Target, a capsid protein from Streptococcus: MDFLQRLKDSINQIPDLPFKMKVGYLDDSESLVVYTLPNSAVKREYYDGTKELTLNLEIAIKSQDGQMAEATLWSISSHLESLTELVSSDDSFTFEDIEVASRPFVNAVHERGWLVFLLNAKANITQFKKEKQK

Starting antibody Fv, heavy and light variable domains: VH: QVQLQQSGPELVRPGVSVKISCKGSGHDIDAFLSHWVRQSHVKSLEWIGVIIPRLDVANYNQRFKGKATMTVDKSSSTAYLELARLTSEDSAIYYCSRSYEDVDETKSYWGQGTTLTVSS VL: DIMLTQSPLSLPVSLGDQASISCRSSQGLLLRSGITYLEWYLQKPGQSPKLLIYKVSNRASGVPDRFSGSGSGTDFILKISRVEAEDLGVYYCFQQSNFQLTFGGGTKLEIK

Here is the predicted structure of the unmutated complex.
Amino acid sequence: MDFLQRLKDSINQIPDLPFKMKVGYLDDSESLVVYTLPNSAVKREYYDGTKELTLNLEIAIKSQDGQMAEATLWSISSHLESLTELVSSDDSFTFEDIEVASRPFVNAVHERGWLVFLLNAKANITQFKKEKQK
Amino acid sequence: QVQLQQSGPELVRPGVSVKISCKGSGHDIDAFLSHWVRQSHVKSLEWIGVIIPRLDVANYNQRFKGKATMTVDKSSSTAYLELARLTSEDSAIYYCSRSYEDVDETKSYWGQGTTLTVSS
Amino acid sequence: DIMLTQSPLSLPVSLGDQASISCRSSQGLLLRSGITYLEWYLQKPGQSPKLLIYKVSNRASGVPDRFSGSGSGTDFILKISRVEAEDLGVYYCFQQSNFQLTFGGGTKLEIK
């Protein structure tokens, strides 16, 4: 299911994004990432294996420039708040909505002056069961 | 239900190190921030640090750098606090706390505390 | 460092009284996002602290509506509209801002 890849691609279209988002872990240097949190939930499951999911998402930015990092998360937050469509490339999901926390806080100062800022979001999607691959 | 169980009381001599544990149940530690806090008669509650297991990052109170080391074992849902070169001023109750925040709510869970006594 | 100063240090009350506890920060706590991460905790005798209020004014789950938080900038207040015996203990404010997490010194709510 390609939801995170489509979300990443949508966010990477934001004008003036200081560097590209990737799906996965933070690097040793400046990085911007998105991933699901372990507490995501199945809201409903249907007979054919279709699932309505609530995905708890976290976006993390690591930088030595705290003002740029916060501004980047503000831009992403605004983008997500206006997002009405996100289209799967293989019909594995449909997008319902996404809600963004009012503002994530900074809780971590990593060594050597690196700062980590977080943005939390909750996406509601419908996931379809795929046929076996050819 | 979320529960945090800390290791038992410690009575130690000055100069040694101690390692306090905080085992969680009823939740996934990767969804939480893990804090350590101490409480003494002289300086009430002091925040020691926070570790974010899912990101492998930590933030220490400057006063505890070189004194405290926080680690997490995700497979056992256990956080550890190691305290080095103990003095009588380190005698306190040490708490672990785990916090969770999403769009809808904030939760905070605390262990029962671990009493550390450093005898002179 | 960001310091939180609570007042009073001890607040004697009769059951049923209104109580107000103040927390003053040495620096403004408003983040650029418009959020203020200020929390209130109650520690009853022999227990760990328990979260009452988060983000200045939101009650944690299970906290009675007689508890309310307010404030902005550097000045914050916890109010208890009608003190009950279960409300006795030490109240702490707590903040996280500018990579610093600090507690106030505590306010003991006790019977006259």

The site spans a sheet on the target that includes Y35, N56, E58, E99 and K122, loops around P38 and from R103 to H110, and a helix bearing E70, W74 and E81. Residues labelled heavy or light belong to the antibody, numbered sequentially along each chain, and their contact partners belong to the target. Every complex here is a model, and every binding outcome is a prediction rather than a measurement. Each variant is compared with the parent, the best design so far.

Light F99Y alters a CDR-L3 ring that rests on V106, V109, L115 and F117. It is worth a look because it is predicted to leave binding about the same. Tyrosine keeps L115 and F117 and trades the valines for N107, so there seems to be room for a hydroxyl. The starting design remains the parent.

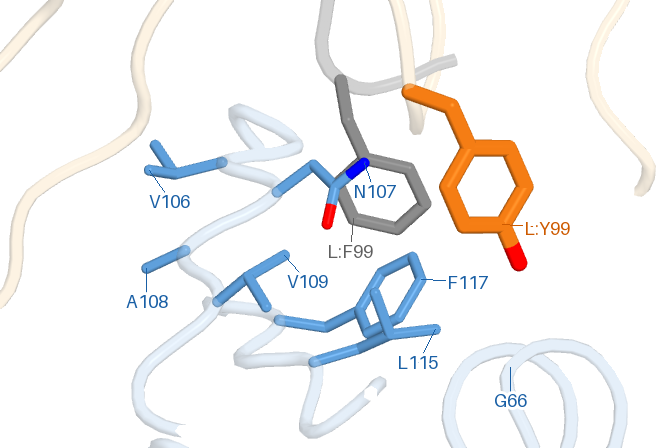
Light F99Y near V106, N107, L115 and F117, with the old side chain gray, the new one orange and the target blue. These views use one predicted model apiece and draw its polar contacts as dashes; the discussion ignores those that don't recur across predictions.

Heavy D102Y replaces a CDR-H3 aspartate that forms a salt bridge with K122. When you put it in, predicted affinity falls sharply. The model cannot place this variant reliably, so blaming bulk or lost charge is only a guess.

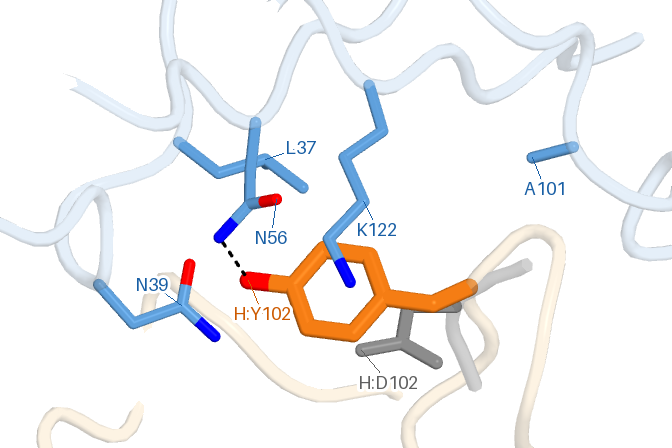
Heavy D102Y near N39, N56 and K122.

Next is heavy L33D, in CDR-H1, where leucine only grazes N107. The prediction is much stronger binding. Aspartate finds no stable partner, and the contacts do not explain the gain. Heavy D102 picks up N56 and heavy D104 packs against K122, while contacts with Y35, L37 and N39 are lost. This variant becomes the parent.

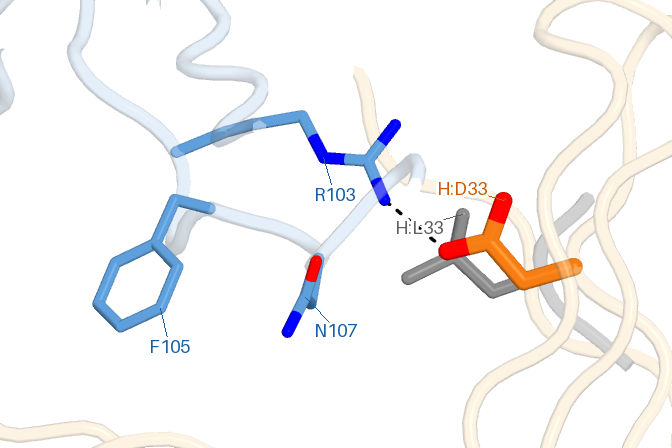
Heavy L33D near R103, F105 and N107.

Light S33N changes a CDR-L1 serine that brushes W74. It merits attention because it is predicted to impair binding. Asparagine hydrogen-bonds to the S102 backbone and meets P104, but heavy D104 stops packing on K122. A new hydrogen bond may not repay losses elsewhere, and serine stays.

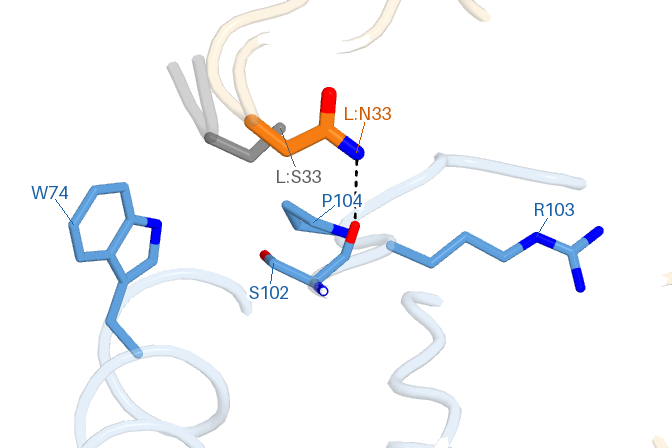
Light S33N near W74, S102 and P104.

Heavy D102E lengthens the aspartate now lying against N56. With it in place, predicted affinity falls. Glutamate forms a salt bridge with K122, yet heavy D104 loses its packing there and light I35 leaves S102. As tyrosine also fares poorly, the position may need a short side chain.

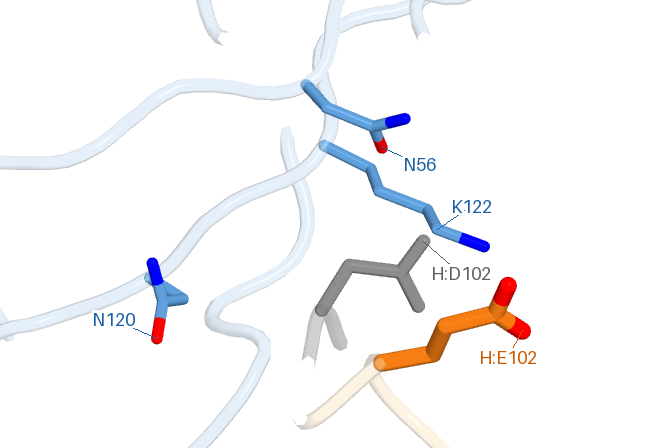
Heavy D102E near N56, N120 and K122.

In heavy D28G+V57R, the aspartate gives up its place against P38, and the valine its slight contact with N107, A108 and V116. The predicted result is much weaker binding. No dependable complex emerges, and the mutations cannot be judged separately, though arginine may be too large and polar for that patch.

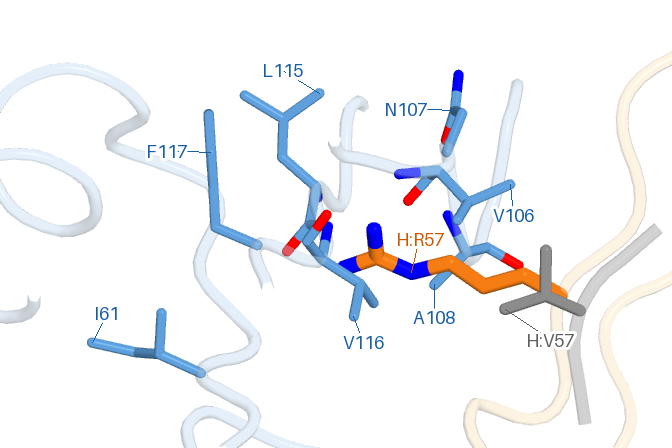
Heavy V57R near N107, A108 and V116, with the variant laid onto the parent's pose.

Heavy R54Y+L55P alters CDR-H2, where arginine lies on Y35 and pairs with E58, and leucine nestles among L26, V116 and L118. The pair is instructive because it is predicted to impair binding severely. The binding geometry is again uncertain. Losing the charge, losing the hydrophobic packing or constraining the loop with proline could each be responsible.

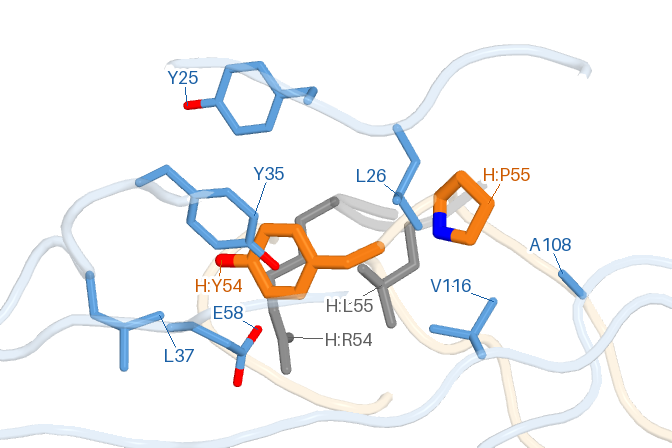
Heavy R54Y+L55P near L26, Y35, E58 and V116, with the variant laid onto the parent's pose.

Heavy D102Y + light F99Y revisits two mutations on the current parent, where the aspartate touches N56 and the phenylalanine V106 and L115. When you combine them, predicted affinity drops steeply. Heavy Y102 lies on N56 and K122, heavy D104 loses its K122 packing, and light Y99 meets F105 and N107. Their separate results on the starting design point to heavy D102Y as the likely cause.

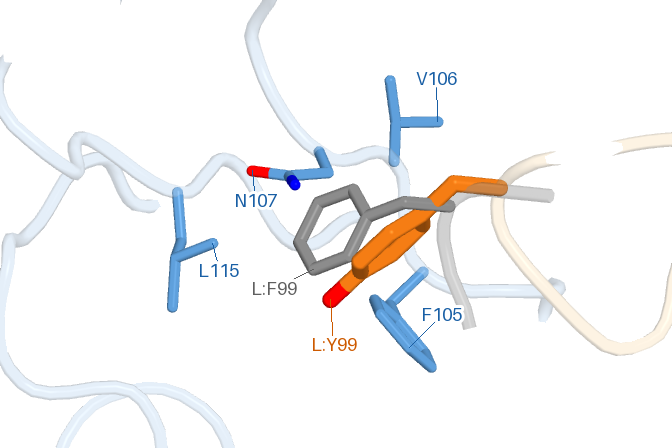
Light F99Y near F105, V106, N107 and L115.

Now take heavy A31W+A58I, where A31 touches P38 and A58 has no consistent partner. The prediction is enhanced binding. Tryptophan spreads across Y25, Y35, L37 and P38, isoleucine just reaches N107, and heavy V57 settles on V116. Covering an aromatic, hydrophobic patch is a plausible reason, although neither mutation is tested alone. Both pass into the new parent.

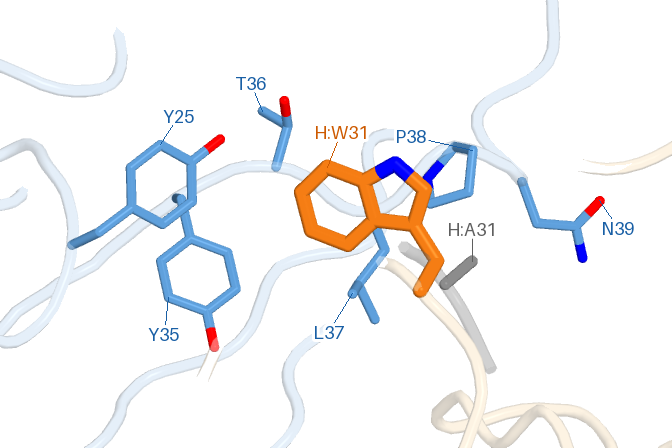
Heavy A31W near Y25, Y35, L37 and P38.

Light F99L removes the ring, which now sits on F105 and V106. It is worth examining because predicted binding hardly moves. Leucine touches A108 instead. Heavy-chain contacts with H110, N39 and A101 appear, while those with R103 disappear, including a salt bridge that heavy D33 makes in the parent. These shifts may cancel, and the parent stands.

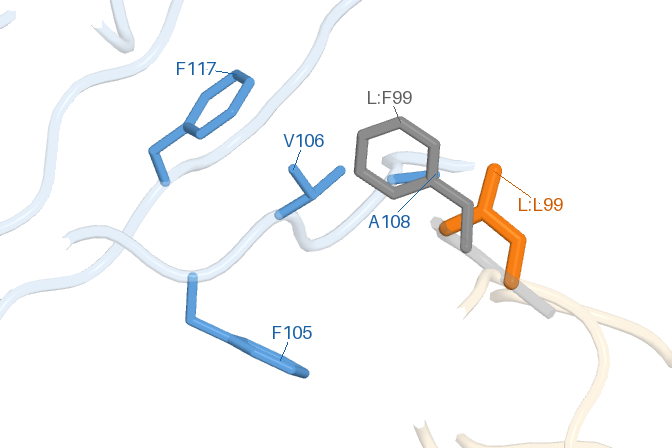
Light F99L near F105, V106 and A108.

Heavy E101D+V103K + light R32H changes a glutamate paired with R103, a valine lying on E99, N120, A121 and K122, and an arginine paired with E70. When you introduce all three, predicted affinity falls a long way. Heavy D101 only skims R103 and N120, heavy K103 pairs with E99 but leaves N120 and A121, and light H32 touches E70 and hydrogen-bonds to W74. The new polar contacts apparently cannot replace the lost salt bridges and packing.

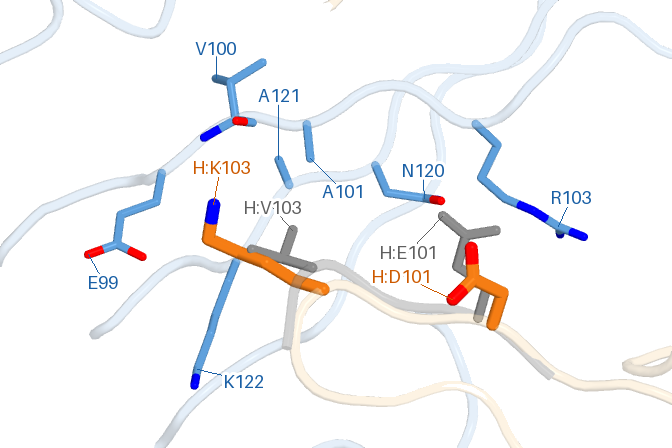
Heavy V103K+E101D near E99, R103, N120 and K122.

Next comes heavy Y100F + light Y37W+F99G. Heavy Y100 covers P38 and N39, light Y37 lies along R103 and P104 with a hydrogen bond to the S102 backbone, and light F99 contacts F105 and V106. The prediction is little change in binding. Heavy F100 keeps its partners and adds L37, light W37 keeps the packing without the hydrogen bond, and glycine merely grazes N107. The retained rings may matter more than their hydroxyls. The parent is unchanged.

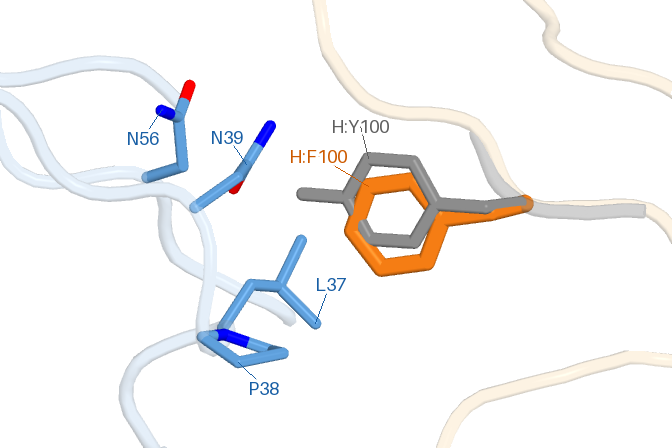
Heavy Y100F near L37, P38 and N39.

Heavy E101Q + light S33K+S97Q replaces the glutamate paired with R103, a serine skimming W74 and S102, and a serine with no regular target contact. The set deserves a look because it is predicted to improve binding. Light K33 lies against W74 and forms a salt bridge with E81, and light R32 also gains W74. Heavy Q101 loses the salt bridge and only brushes L37, R103 and N120, while light Q97 finds no lasting partner. Lysine's long, charged arm may suit this helix where asparagine cannot, but its share is not isolated. All three enter the parent.

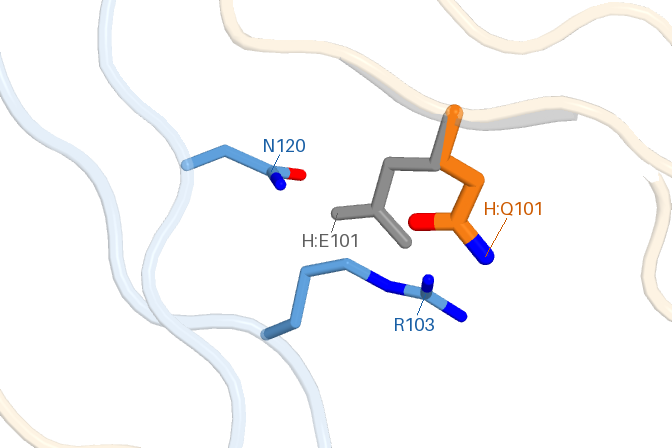
Heavy E101Q near R103 and N120.

Heavy Y100S+D104E + light Q96E alters the tyrosine on L37, P38 and N39, the aspartate paired with K122, and a glutamine on P104. When you make these changes, predicted affinity falls sharply. Serine loses hold of the target, heavy E104 keeps K122 but approaches the like-charged E99, and light E96 stays on P104. Lost packing and repulsion could both contribute.

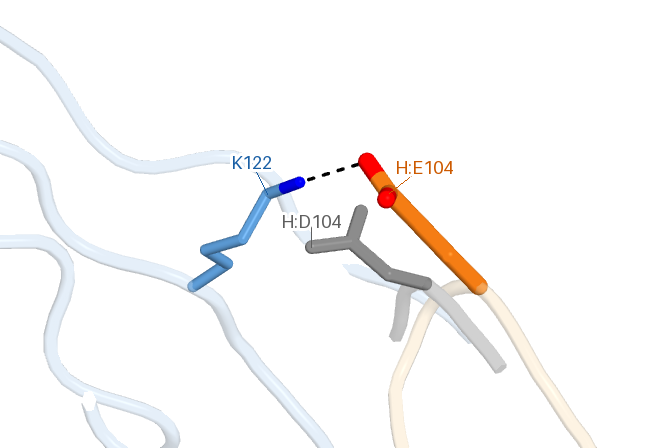
Heavy D104E near K122.

Consider heavy Y100H alone, at that same tyrosine over L37, P38 and N39. The prediction is reduced binding. Histidine makes no sustained contact, and light L31 and I35 lose P104 and A101. Together with the phenylalanine and serine variants, this suggests a need for a larger, less polar ring.

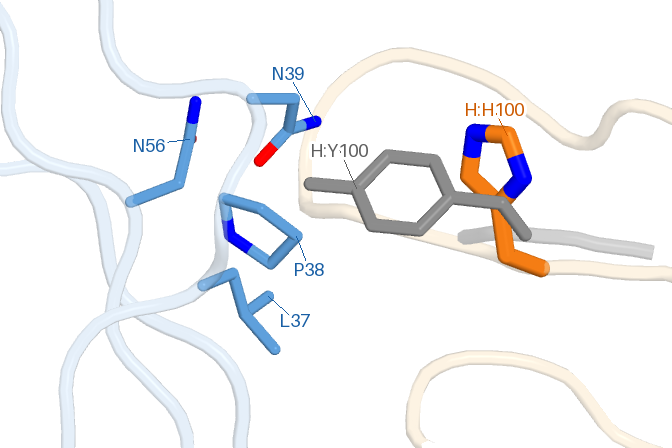
Heavy Y100H near L37, P38 and N39.

Heavy D33G+I58L+E105D changes the aspartate paired with R103, an isoleucine brushing A108 and V109, and a glutamate hydrogen-bonded to N39. It is worth studying because it is predicted to weaken binding greatly. Glycine and leucine have no steady partners, and heavy D105 scarcely reaches N39. The antibody shifts, gaining Y25 and L26 while heavy V57 leaves V116 and heavy D102 leaves N56. The lost polar contacts may have helped to set its orientation.

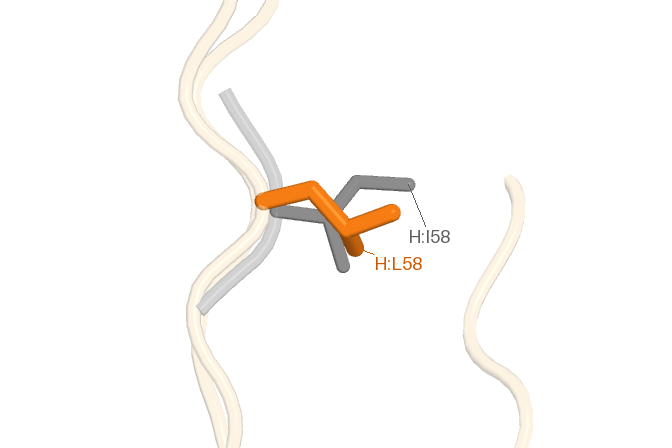
Heavy I58L, with the parent laid onto the variant's pose and no target residue close enough to draw.

Heavy W31A + light L31D removes the tryptophan spanning Y25, Y35, L37 and P38 and a leucine resting on P104. When you put both in, predicted affinity falls. Alanine retains only P38, and aspartate just brushes S102. Both give up hydrophobic contact, which probably explains the decline, though their shares are unknown.

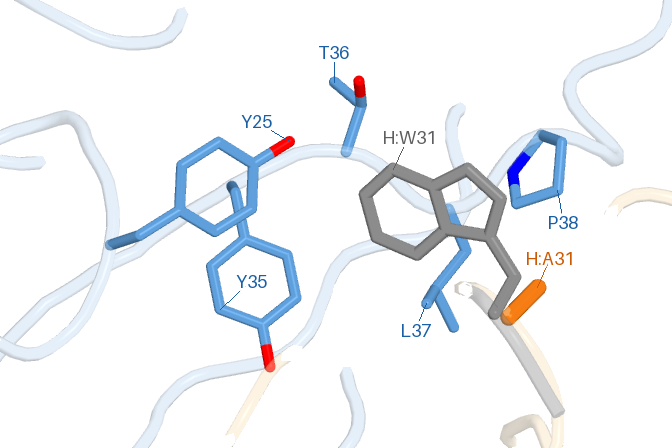
Heavy W31A near Y25, Y35, L37 and P38.

The best design carries heavy A31W+L33D+A58I+E101Q + light S33K+S97Q. It is predicted to bind far better than the starting antibody, with a confidently modelled interface.

Final sequence: VH: QVQLQQSGPELVRPGVSVKISCKGSGHDIDWFDSHWVRQSHVKSLEWIGVIIPRLDVINYNQRFKGKATMTVDKSSSTAYLELARLTSEDSAIYYCSRSYQDVDETKSYWGQGTTLTVSS VL: DIMLTQSPLSLPVSLGDQASISCRSSQGLLLRKGITYLEWYLQKPGQSPKLLIYKVSNRASGVPDRFSGSGSGTDFILKISRVEAEDLGVYYCFQQQNFQLTFGGGTKLEIK

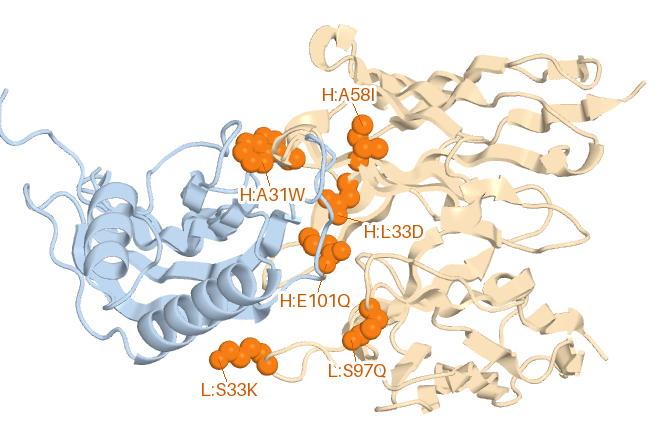
The final complex, with the target pale blue, the antibody pale orange and the mutated side chains as orange spheres.

The predictions favor hydrophobic cover over the target's Y25, Y35, L37 and P38, supplied by tryptophan at heavy 31 and tyrosine or phenylalanine at heavy 100. Aliphatic side chains at heavy 55, 57 and 103 and light 31 add packing around V116, L118, A121 and P104, and an aromatic ring at light 37 lines R103 and P104. Light 99 appears tolerant.

The favored charges complement the target: heavy D33 with R103, heavy R54 with E58, heavy D104 with K122, and light R32 and K33 with E70 and E81 beside W74. Heavy L33D is the only gain isolated to one mutation, and many other preferences rest on combined changes. The models argue against enlarging heavy D102, putting a small or polar residue at heavy 100, placing asparagine at light 33, or accepting a new salt bridge at the cost of established packing.